# Recognizing a mixed surface on a DNA repair methyltransferase

The site on this bacterial methylated-DNA--protein-cysteine methyltransferase posed a problem of mixed chemistry. Its loops and helices placed aliphatic side chains among serines, glycines and charges of both signs, so a binder had to cover nonpolar surface without stranding polar groups. Every structure and binding verdict here came from computation rather than experiment.

Target sequence: MTSNFITFETDIGWMGIAGTPAGINKIILPMQDRESIIKTIANAEYSEESYLLETKNALIKYFKGKQVNFQIPLDLSGYTEFQKSVWNVAKNIPYGELRSYKWVATQIGNTKAVRAVGNALGKNPIPIIIPCHRVIGSDGKLHGFTGGLDWKKKLIELETKHHVR

Starting minibinder, 74 residues: SKEEAEEVFKKLVGDDFPQFKKNVKNLYDQFKGVFDFNDPSDLALFQLFARVLAEDIISKEDFEKVKHLILLIV

Modelled complex:
């Protein structure tokens, strides 16, 4: 199925959102220019679908420091049941809060899967809405994150410095 | 003082204190040069991360009582 996508500019760079009528399936964290976003999105047609524009507006609010409740359908077809279980648990972590990889493994009922949980979170296709930046290691290391460690730190900082009273 | 802070955490953590201290140091090292620990917001974020390091060994209630000492043990 061919995805539709949009690009848009924020205060911190260009972003991309892709999805299908079933929901959002990809978010690209800010980059310096629009062409870098388009180059990253494969097999997608530019189209300003309402679900993409709604998501864009929510992301703009998020980057301005607003606590946003992302009640936006996600299209996670093609991912494993393990990946989806991990990402669903991560979605329940409240804005401005953090959890460990071990905590996530416990929530999915497999306390021995800590490394696999980290791998699944690092492959998260929809950062921010699936808040993998809110999960860190109990060893004091941040470990991998879609978009790199700099983005993980920036998103956590954004949520804590702009936390809604 | 540093010595007093370490005794507080030793009493809460017990034999796991050397590993806990190492984990706090690892966390500290990843934030130094990025955040200003004199900024109250950055300090609060560090304490939030440190809560995660303590999640299995110090209760949330006890951690809230001692979190202000966390930088003294790095």
């Amino acid at each position: 199925m061919t995805s539709n996508f949009i690009t848009f500019e924020t205060d911190i760079g260009w972003m991309g959102i892709a999805g299908t009528p079933a929901g959002i399936n990809k978010i690209i964290l800010p980059m310096q220019d629009r062409e870098s976003i388009i180059k990253t999105i494969a097999n997608a047609e530019y189209s300003e679908e309402s679900y993409l524009l709604e998501t864009k507006n929510a992301l703009i609010k998020y980057f301005k420091g607003k606590q946003v409740n992302f009640q936006i359908p996600l299209d996670l077809s093609g991912y494993t049941e393990f990946q989806k279980s991990v990402w669903n648990v991560a979605k329940n972590i409240p804005y401005g809060e953090l959890r460990s990889y071990k905590w996530v493994a416990t929530q999915i009922g497999n306390t021995k899967a800590v490394r696999a949980v980290g791998n699944a979170l690092g492959k998260n296709p929809i950062p921010i809405i699936i808040p993998c930046h809110r999960v860190i290691g109990s060893d004091g290391k941040l470990h991998g994150f879609t978009g790199g460690l700099d983005w993980k730190k920036k998103l956590i900082e954004l949520e804590t410095k702009h936390h809604v009273r | 003082s540093k010595e007093e802070a370490e005794e507080v955490f030793k009493k809460l953590v017990g034999d796991d204190f050397p590993q806990f201290k190492k984990n706090v140091k690892n966390l500290y090292d990843q934030f130094k040069g990025v955040f200003d620990f004199n900024d109250p917001s950055d300090l609060a974020l560090f304490q939030l991360f440190a809560r995660v390091l303590a999640e299995d060994i110090i209760s949330k209630e006890d951690f809230e009582k001692v979190k202000h000492l966390i930088l003294l043990i790095v």

Each trial altered the template, meaning the best design up to that point, and was compared with it. All changes were in the binder.

## Trial 1: p.Asn23Ser

Asn23, in the binder's second helix, hydrogen-bonded to the backbone of target Ser138 and lay against Asp139. With serine, predicted binding was essentially unchanged, and the template stayed. The shorter side chain bonded to the Asp139 backbone instead, apparently an even exchange.

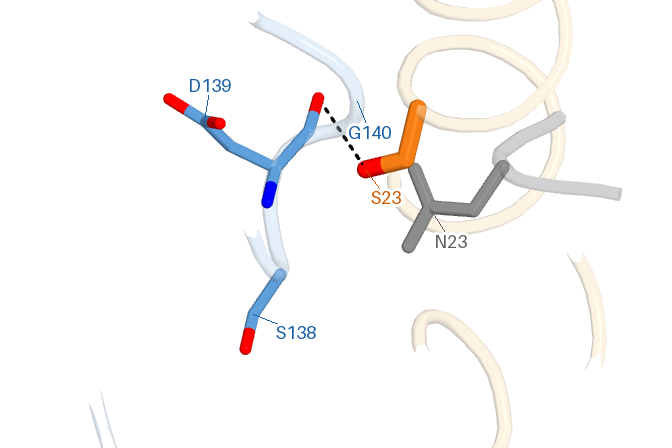
The p.Asn23Ser change beside target Ser138, Asp139 and Gly140, with the old side chain gray, the new one orange and target residues blue. These views use one predicted model apiece and draw its polar contacts as dashes; a bond that most other predictions lack is treated as absent in the text.

## Trial 2: p.Gln30Tyr/p.Phe49Ile

Gln30, in helix 2, hydrogen-bonded to the backbone of target Gly140 and Leu142, while Phe49, in helix 3, touched target Leu98, Ile136 and Ile156. The modelled interface deteriorated, and the pair was dropped. No reliable pose emerged, so neither lost hydrogen bonds nor altered packing could be singled out.

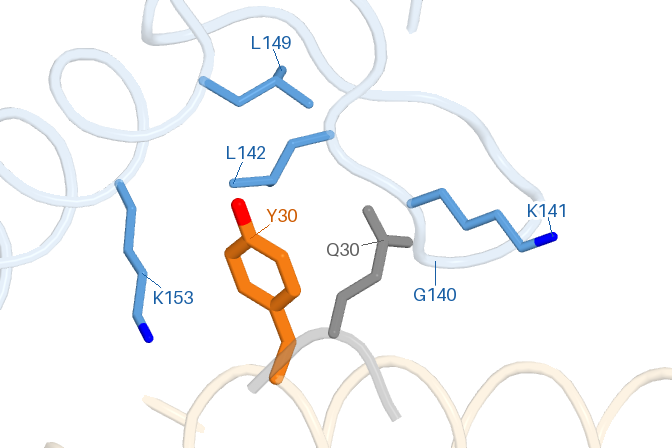
The p.Gln30Tyr change near target Gly140, Lys141, Leu142, Leu149 and Lys153.

## Trial 3: p.Asn26Thr/p.Val52Asn

Asn26, in helix 2, bonded to the backbone of target Asp139; Val52, in helix 3, rested on target Leu98, Ser100 and Ile136. This variant was predicted to bind worse and was discarded. Its placement was uncertain. An amide may have suited valine's largely nonpolar patch poorly, although the threonine could also have been responsible.

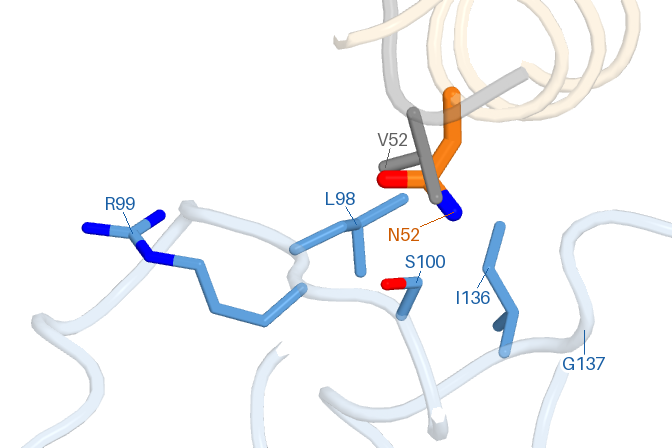
The p.Val52Asn change near target Leu98, Arg99, Ser100, Ile136 and Gly137.

## Trial 4: p.Leu53His

Leu53, in helix 3, lay against target Ser138 and Gly140. The predicted effect of histidine was negative, so leucine remained. The complex could not be modelled with confidence; perhaps the rigid ring fitted badly so close to the loop's backbone.

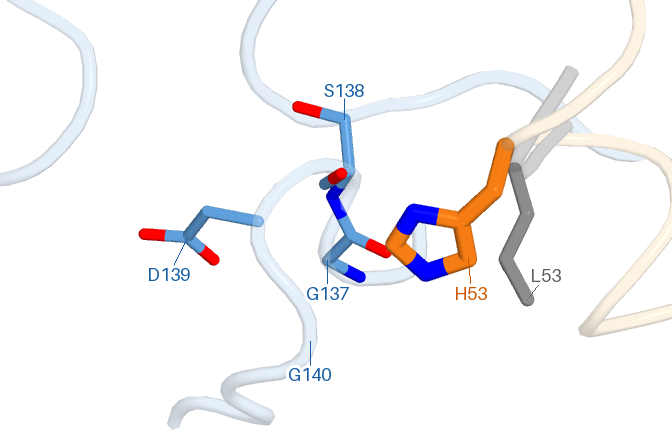
The p.Leu53His change beside the target loop from Gly137 to Gly140.

## Trial 5: p.Asp39Gln

Asp39, in a binder loop, had no persistent partner on the target. Replacing it left the modelled interface about as it was, and the template stood. Glutamine found no partner either, consistent with a position outside the interface.

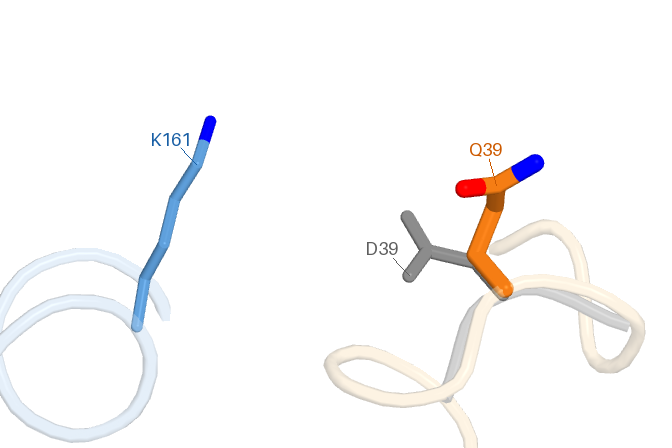
The p.Asp39Gln change, shown with target Lys161.

## Trial 6: p.Asp42Gly/p.Phe49Met

In helix 3, Asp42 sat near the like charge of target Glu157, and Phe49 covered target Leu98, Ile136 and Ile156. The modelled interface improved, and this variant became the template.

Gly42 made no lasting contact, while Met49 kept Leu98 and Ile136. Binder Phe31 reached target Lys153, and binder Gln30 lost its backbone hydrogen bonds. Flexible methionine may have let the helices settle differently, or removing the charge may have helped in this setting; the trial did not separate them.

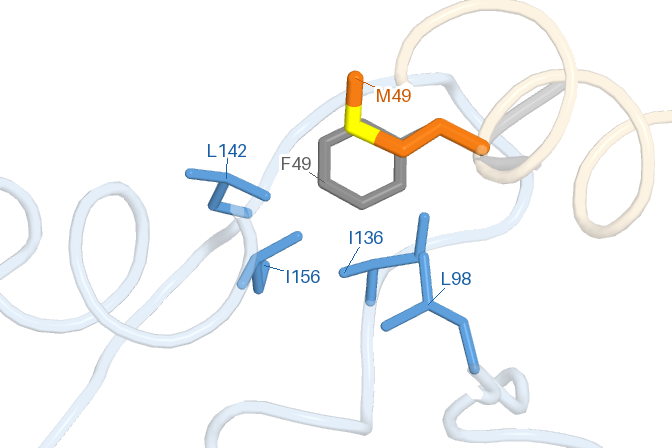
The p.Phe49Met change among target Leu98, Ile136, Leu142 and Ile156.

## Trial 7: p.Phe35Met

Phe35, in a binder loop, leaned on target Glu157. Methionine was predicted to bind about equally well and was not adopted. It made the same contact, suggesting that an aromatic ring was unnecessary there.

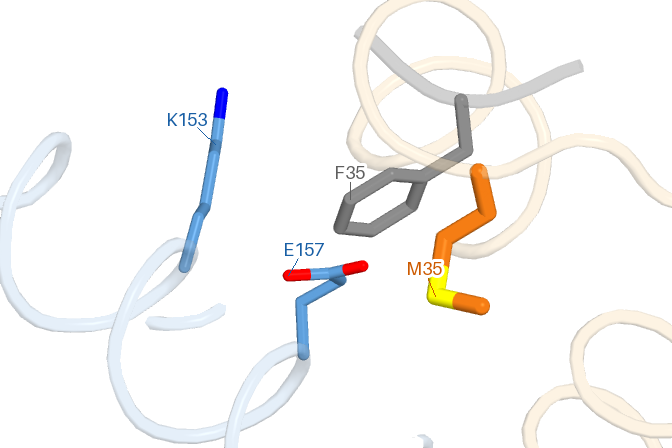
The p.Phe35Met change near target Lys153 and Glu157.

## Trial 8: p.Leu48Ala

Leu48, in helix 3, touched target Leu98. The predicted effect of shortening it was neutral, leaving the template in place. Alanine lost that contact, while binder Leu45 gained one with target Ile156. Either leucine had contributed little or the new packing compensated.

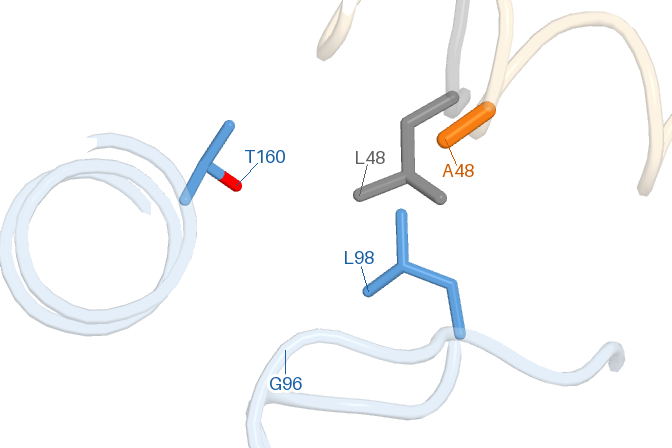
The p.Leu48Ala change near target Gly96, Leu98 and Thr160.

## Trial 9: p.Leu53Asp

Leu53 still lay against target Ser138 and Gly140. With aspartate the design was predicted to bind better, and the change was carried forward.

Asp53 met target Gly137 and hydrogen-bonded to both the backbone and side chain of Ser138. The pose shifted: binder Asn23 and Asn26 gave up their backbone hydrogen bonds and rested on Ser138, while binder Leu27 reached Gly137. A compact carboxylate can accept bonds from an amide NH and a hydroxyl together, which probably suited this loop better than leucine or the bulkier histidine had.

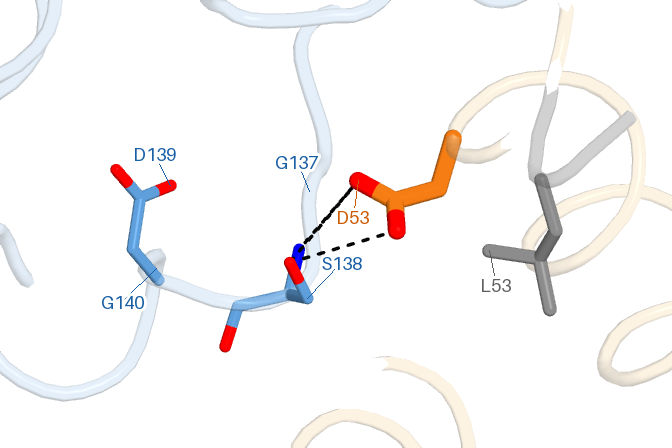
The p.Leu53Asp change beside target Gly137, Ser138, Asp139 and Gly140.

## Trial 10: p.Glu55Asn

Glu55, in the loop after helix 3, only grazed target Ser100 and Trp103. The modelled interface deteriorated sharply, and glutamate was retained. No dependable pose was found, and such faint contacts did not explain the loss. The negative charge, near target Lys102, may have mattered.

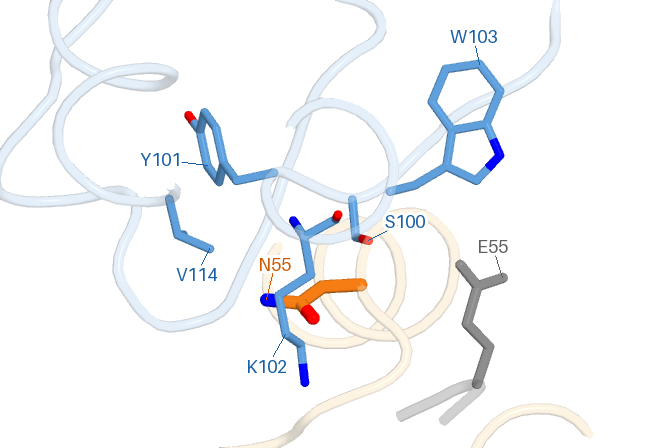
The p.Glu55Asn variant laid onto the template's pose, near target Ser100, Tyr101, Lys102, Trp103 and Val114.

## Trial 11: p.Asn23Pro

Asn23 now simply rested on target Ser138. The predicted effect of proline was strongly negative, and it was rejected. The binder no longer took up a well-defined position. Proline lacks a backbone NH and may have distorted helix 2, a risk that serine had not carried.

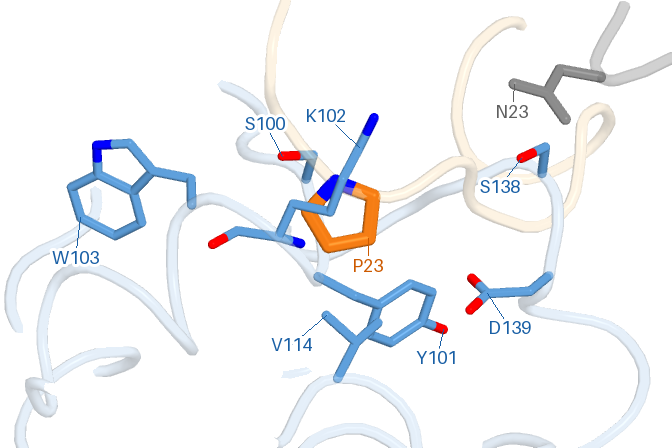
The p.Asn23Pro variant laid onto the template's pose, with target residues including Ser138 and Asp139.

## Trial 12: p.Phe31Trp/p.Leu48Arg

Phe31, in helix 2, just brushed target Leu149, and Leu48 touched target Leu98. The pair was predicted to bind better and formed the next template.

Trp31 spread across target Leu149, Lys152 and Lys153, and binder Val34 joined it on Leu149. Arg48 kept Leu98 and added hydrogen bonds to target Thr160 and the Gly96 backbone. A broad indole suits the methylene chains of lysines, while arginine combines a nonpolar stem with a hydrogen-bonding tip. Either or both could have supplied the gain.

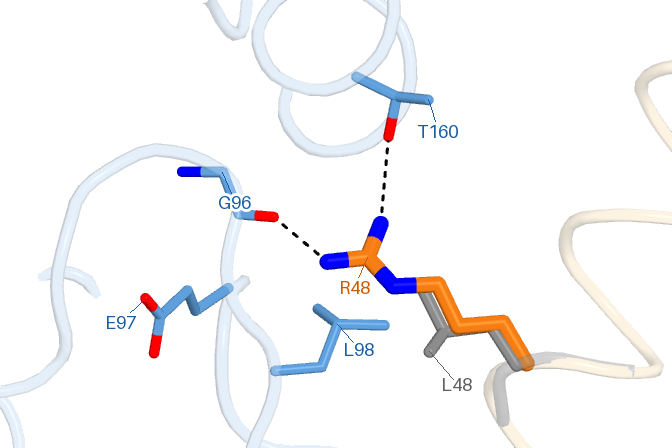
The p.Leu48Arg change near target Gly96, Glu97, Leu98 and Thr160.

## Trial 13: p.Asn23His

Asn23 had kept its contact with target Ser138. With histidine the modelled interface deteriorated, so the template was kept. The ring hydrogen-bonded to Ser138, but binder Gln30 lost contact with target Gly140 and Lys141. The extra bulk may have displaced helix 2, costing more than the bond returned.

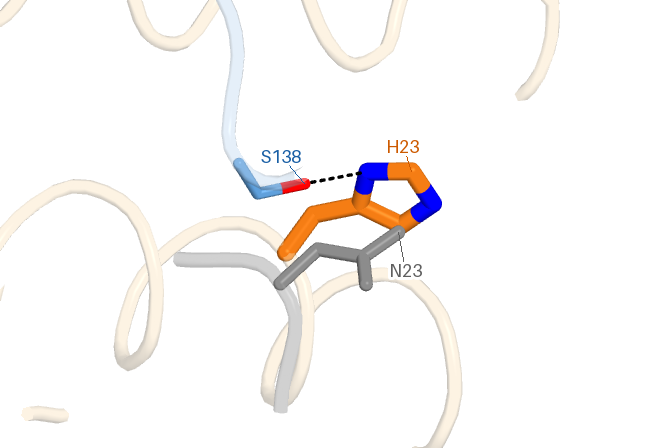
The p.Asn23His change beside target Ser138.

## Trial 14: p.Gln30Leu/p.Arg48Lys

Gln30 bonded to the backbone of target Gly137 and touched Gly140 and Lys141; Arg48 bridged target Gly96 and Thr160 across Leu98. The predicted effect was negative, and neither change survived.

Leu30 left the target loop for Leu149. Lys48 kept Gly96 and Leu98 but missed Thr160. Each change removed a hydrogen bond, a plausible cost that could not be divided between them.

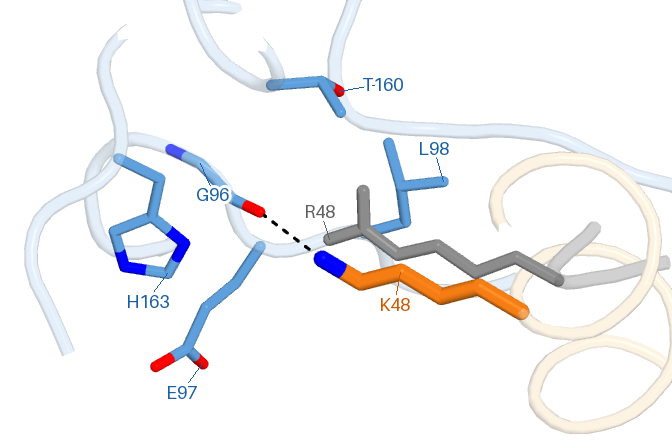
The p.Arg48Lys change near target Gly96, Glu97, Leu98, Thr160 and His163.

## Trial 15: p.Gly42Asp

Gly42 had no steady contact with the target. On restoring the original aspartate, the modelled interface improved, and the template was updated.

Asp42 remained near target Glu157 but now formed a salt bridge with Lys153, and binder Val34 gained target Asp150. The intervening changes had probably positioned the carboxylate where attraction outweighed repulsion. Aspartate also supports a helix better than glycine does. This result cautioned against crediting glycine for the gain in trial 6.

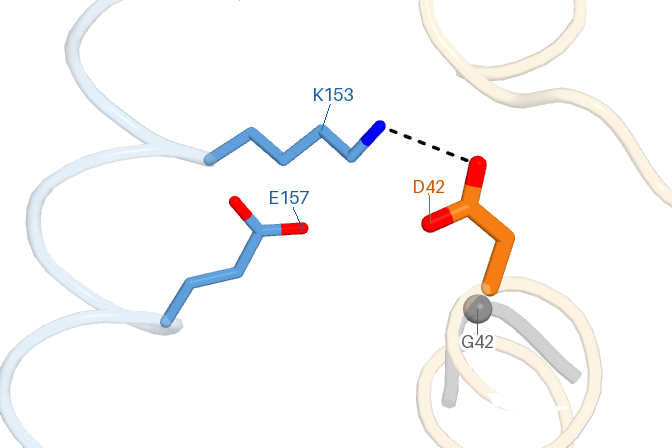
The p.Gly42Asp change near target Lys153 and Glu157.

## Trial 16: p.Val34Met

Val34, in the loop after helix 2, touched target Leu149 and Asp150 and hydrogen-bonded through its backbone to Lys153. Methionine was predicted to bind worse, so valine stayed. The local contacts persisted, but binder Leu27 lost target Ser138. The longer side chain may have nudged helix 2, though the contacts offered little further explanation.

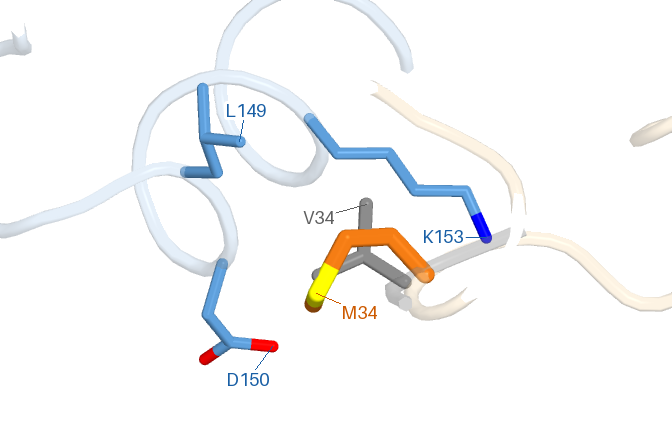
The p.Val34Met change near target Leu149, Asp150 and Lys153.

## The final design

The best design came from trial 15 and differed from the start by p.Phe31Trp/p.Leu48Arg/p.Phe49Met/p.Leu53Asp. It was predicted to bind far better than the starting design, with a confidently modelled interface.

Final sequence: SKEEAEEVFKKLVGDDFPQFKKNVKNLYDQWKGVFDFNDPSDLALFQRMARVDAEDIISKEDFEKVKHLILLIV

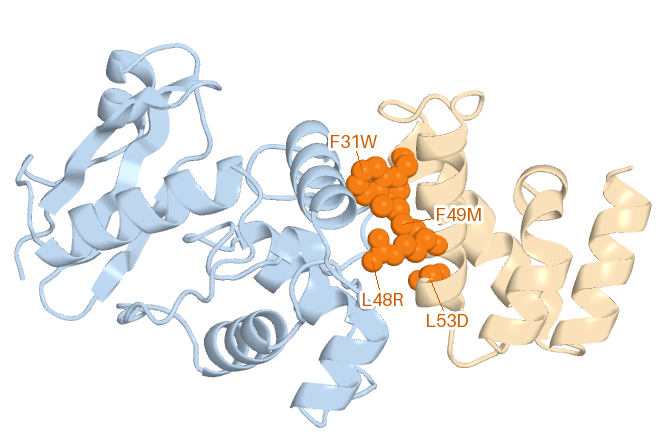
The whole final complex, with the target pale blue, the binder pale orange and side chains that differ from the start as orange spheres.

## What the target wanted from a binder

The predictions favored nonpolar packing bordered by well-placed polar groups. Binder Leu45, Met49 and Val52 covered target Ile156, Ile136 and Leu98, while the broad Trp31 and compact Val34 met the target helix around Leu149 and Lys153. The target loop at Gly137 and Ser138 suited a short hydrogen-bond acceptor at binder position 53, supported by Gln30. The long donor Arg48 reached target Gly96 and Thr160, and binder Asp42 and Asp56 paired with target Lys153 and Lys102. Support for Trp31, Arg48, Met49 and Gln30 came only from paired changes, and Leu45 and Asp56 were never varied.

The predictions disfavored proline or histidine at binder position 23, histidine at 53, methionine at 34 and asparagine in place of Glu55. Position 39 and the ring at 35 appeared to matter little. Above all, they favored judging each side chain in its current pose: an added hydrogen bond could accompany a net loss, and a charge once discarded could find a partner later.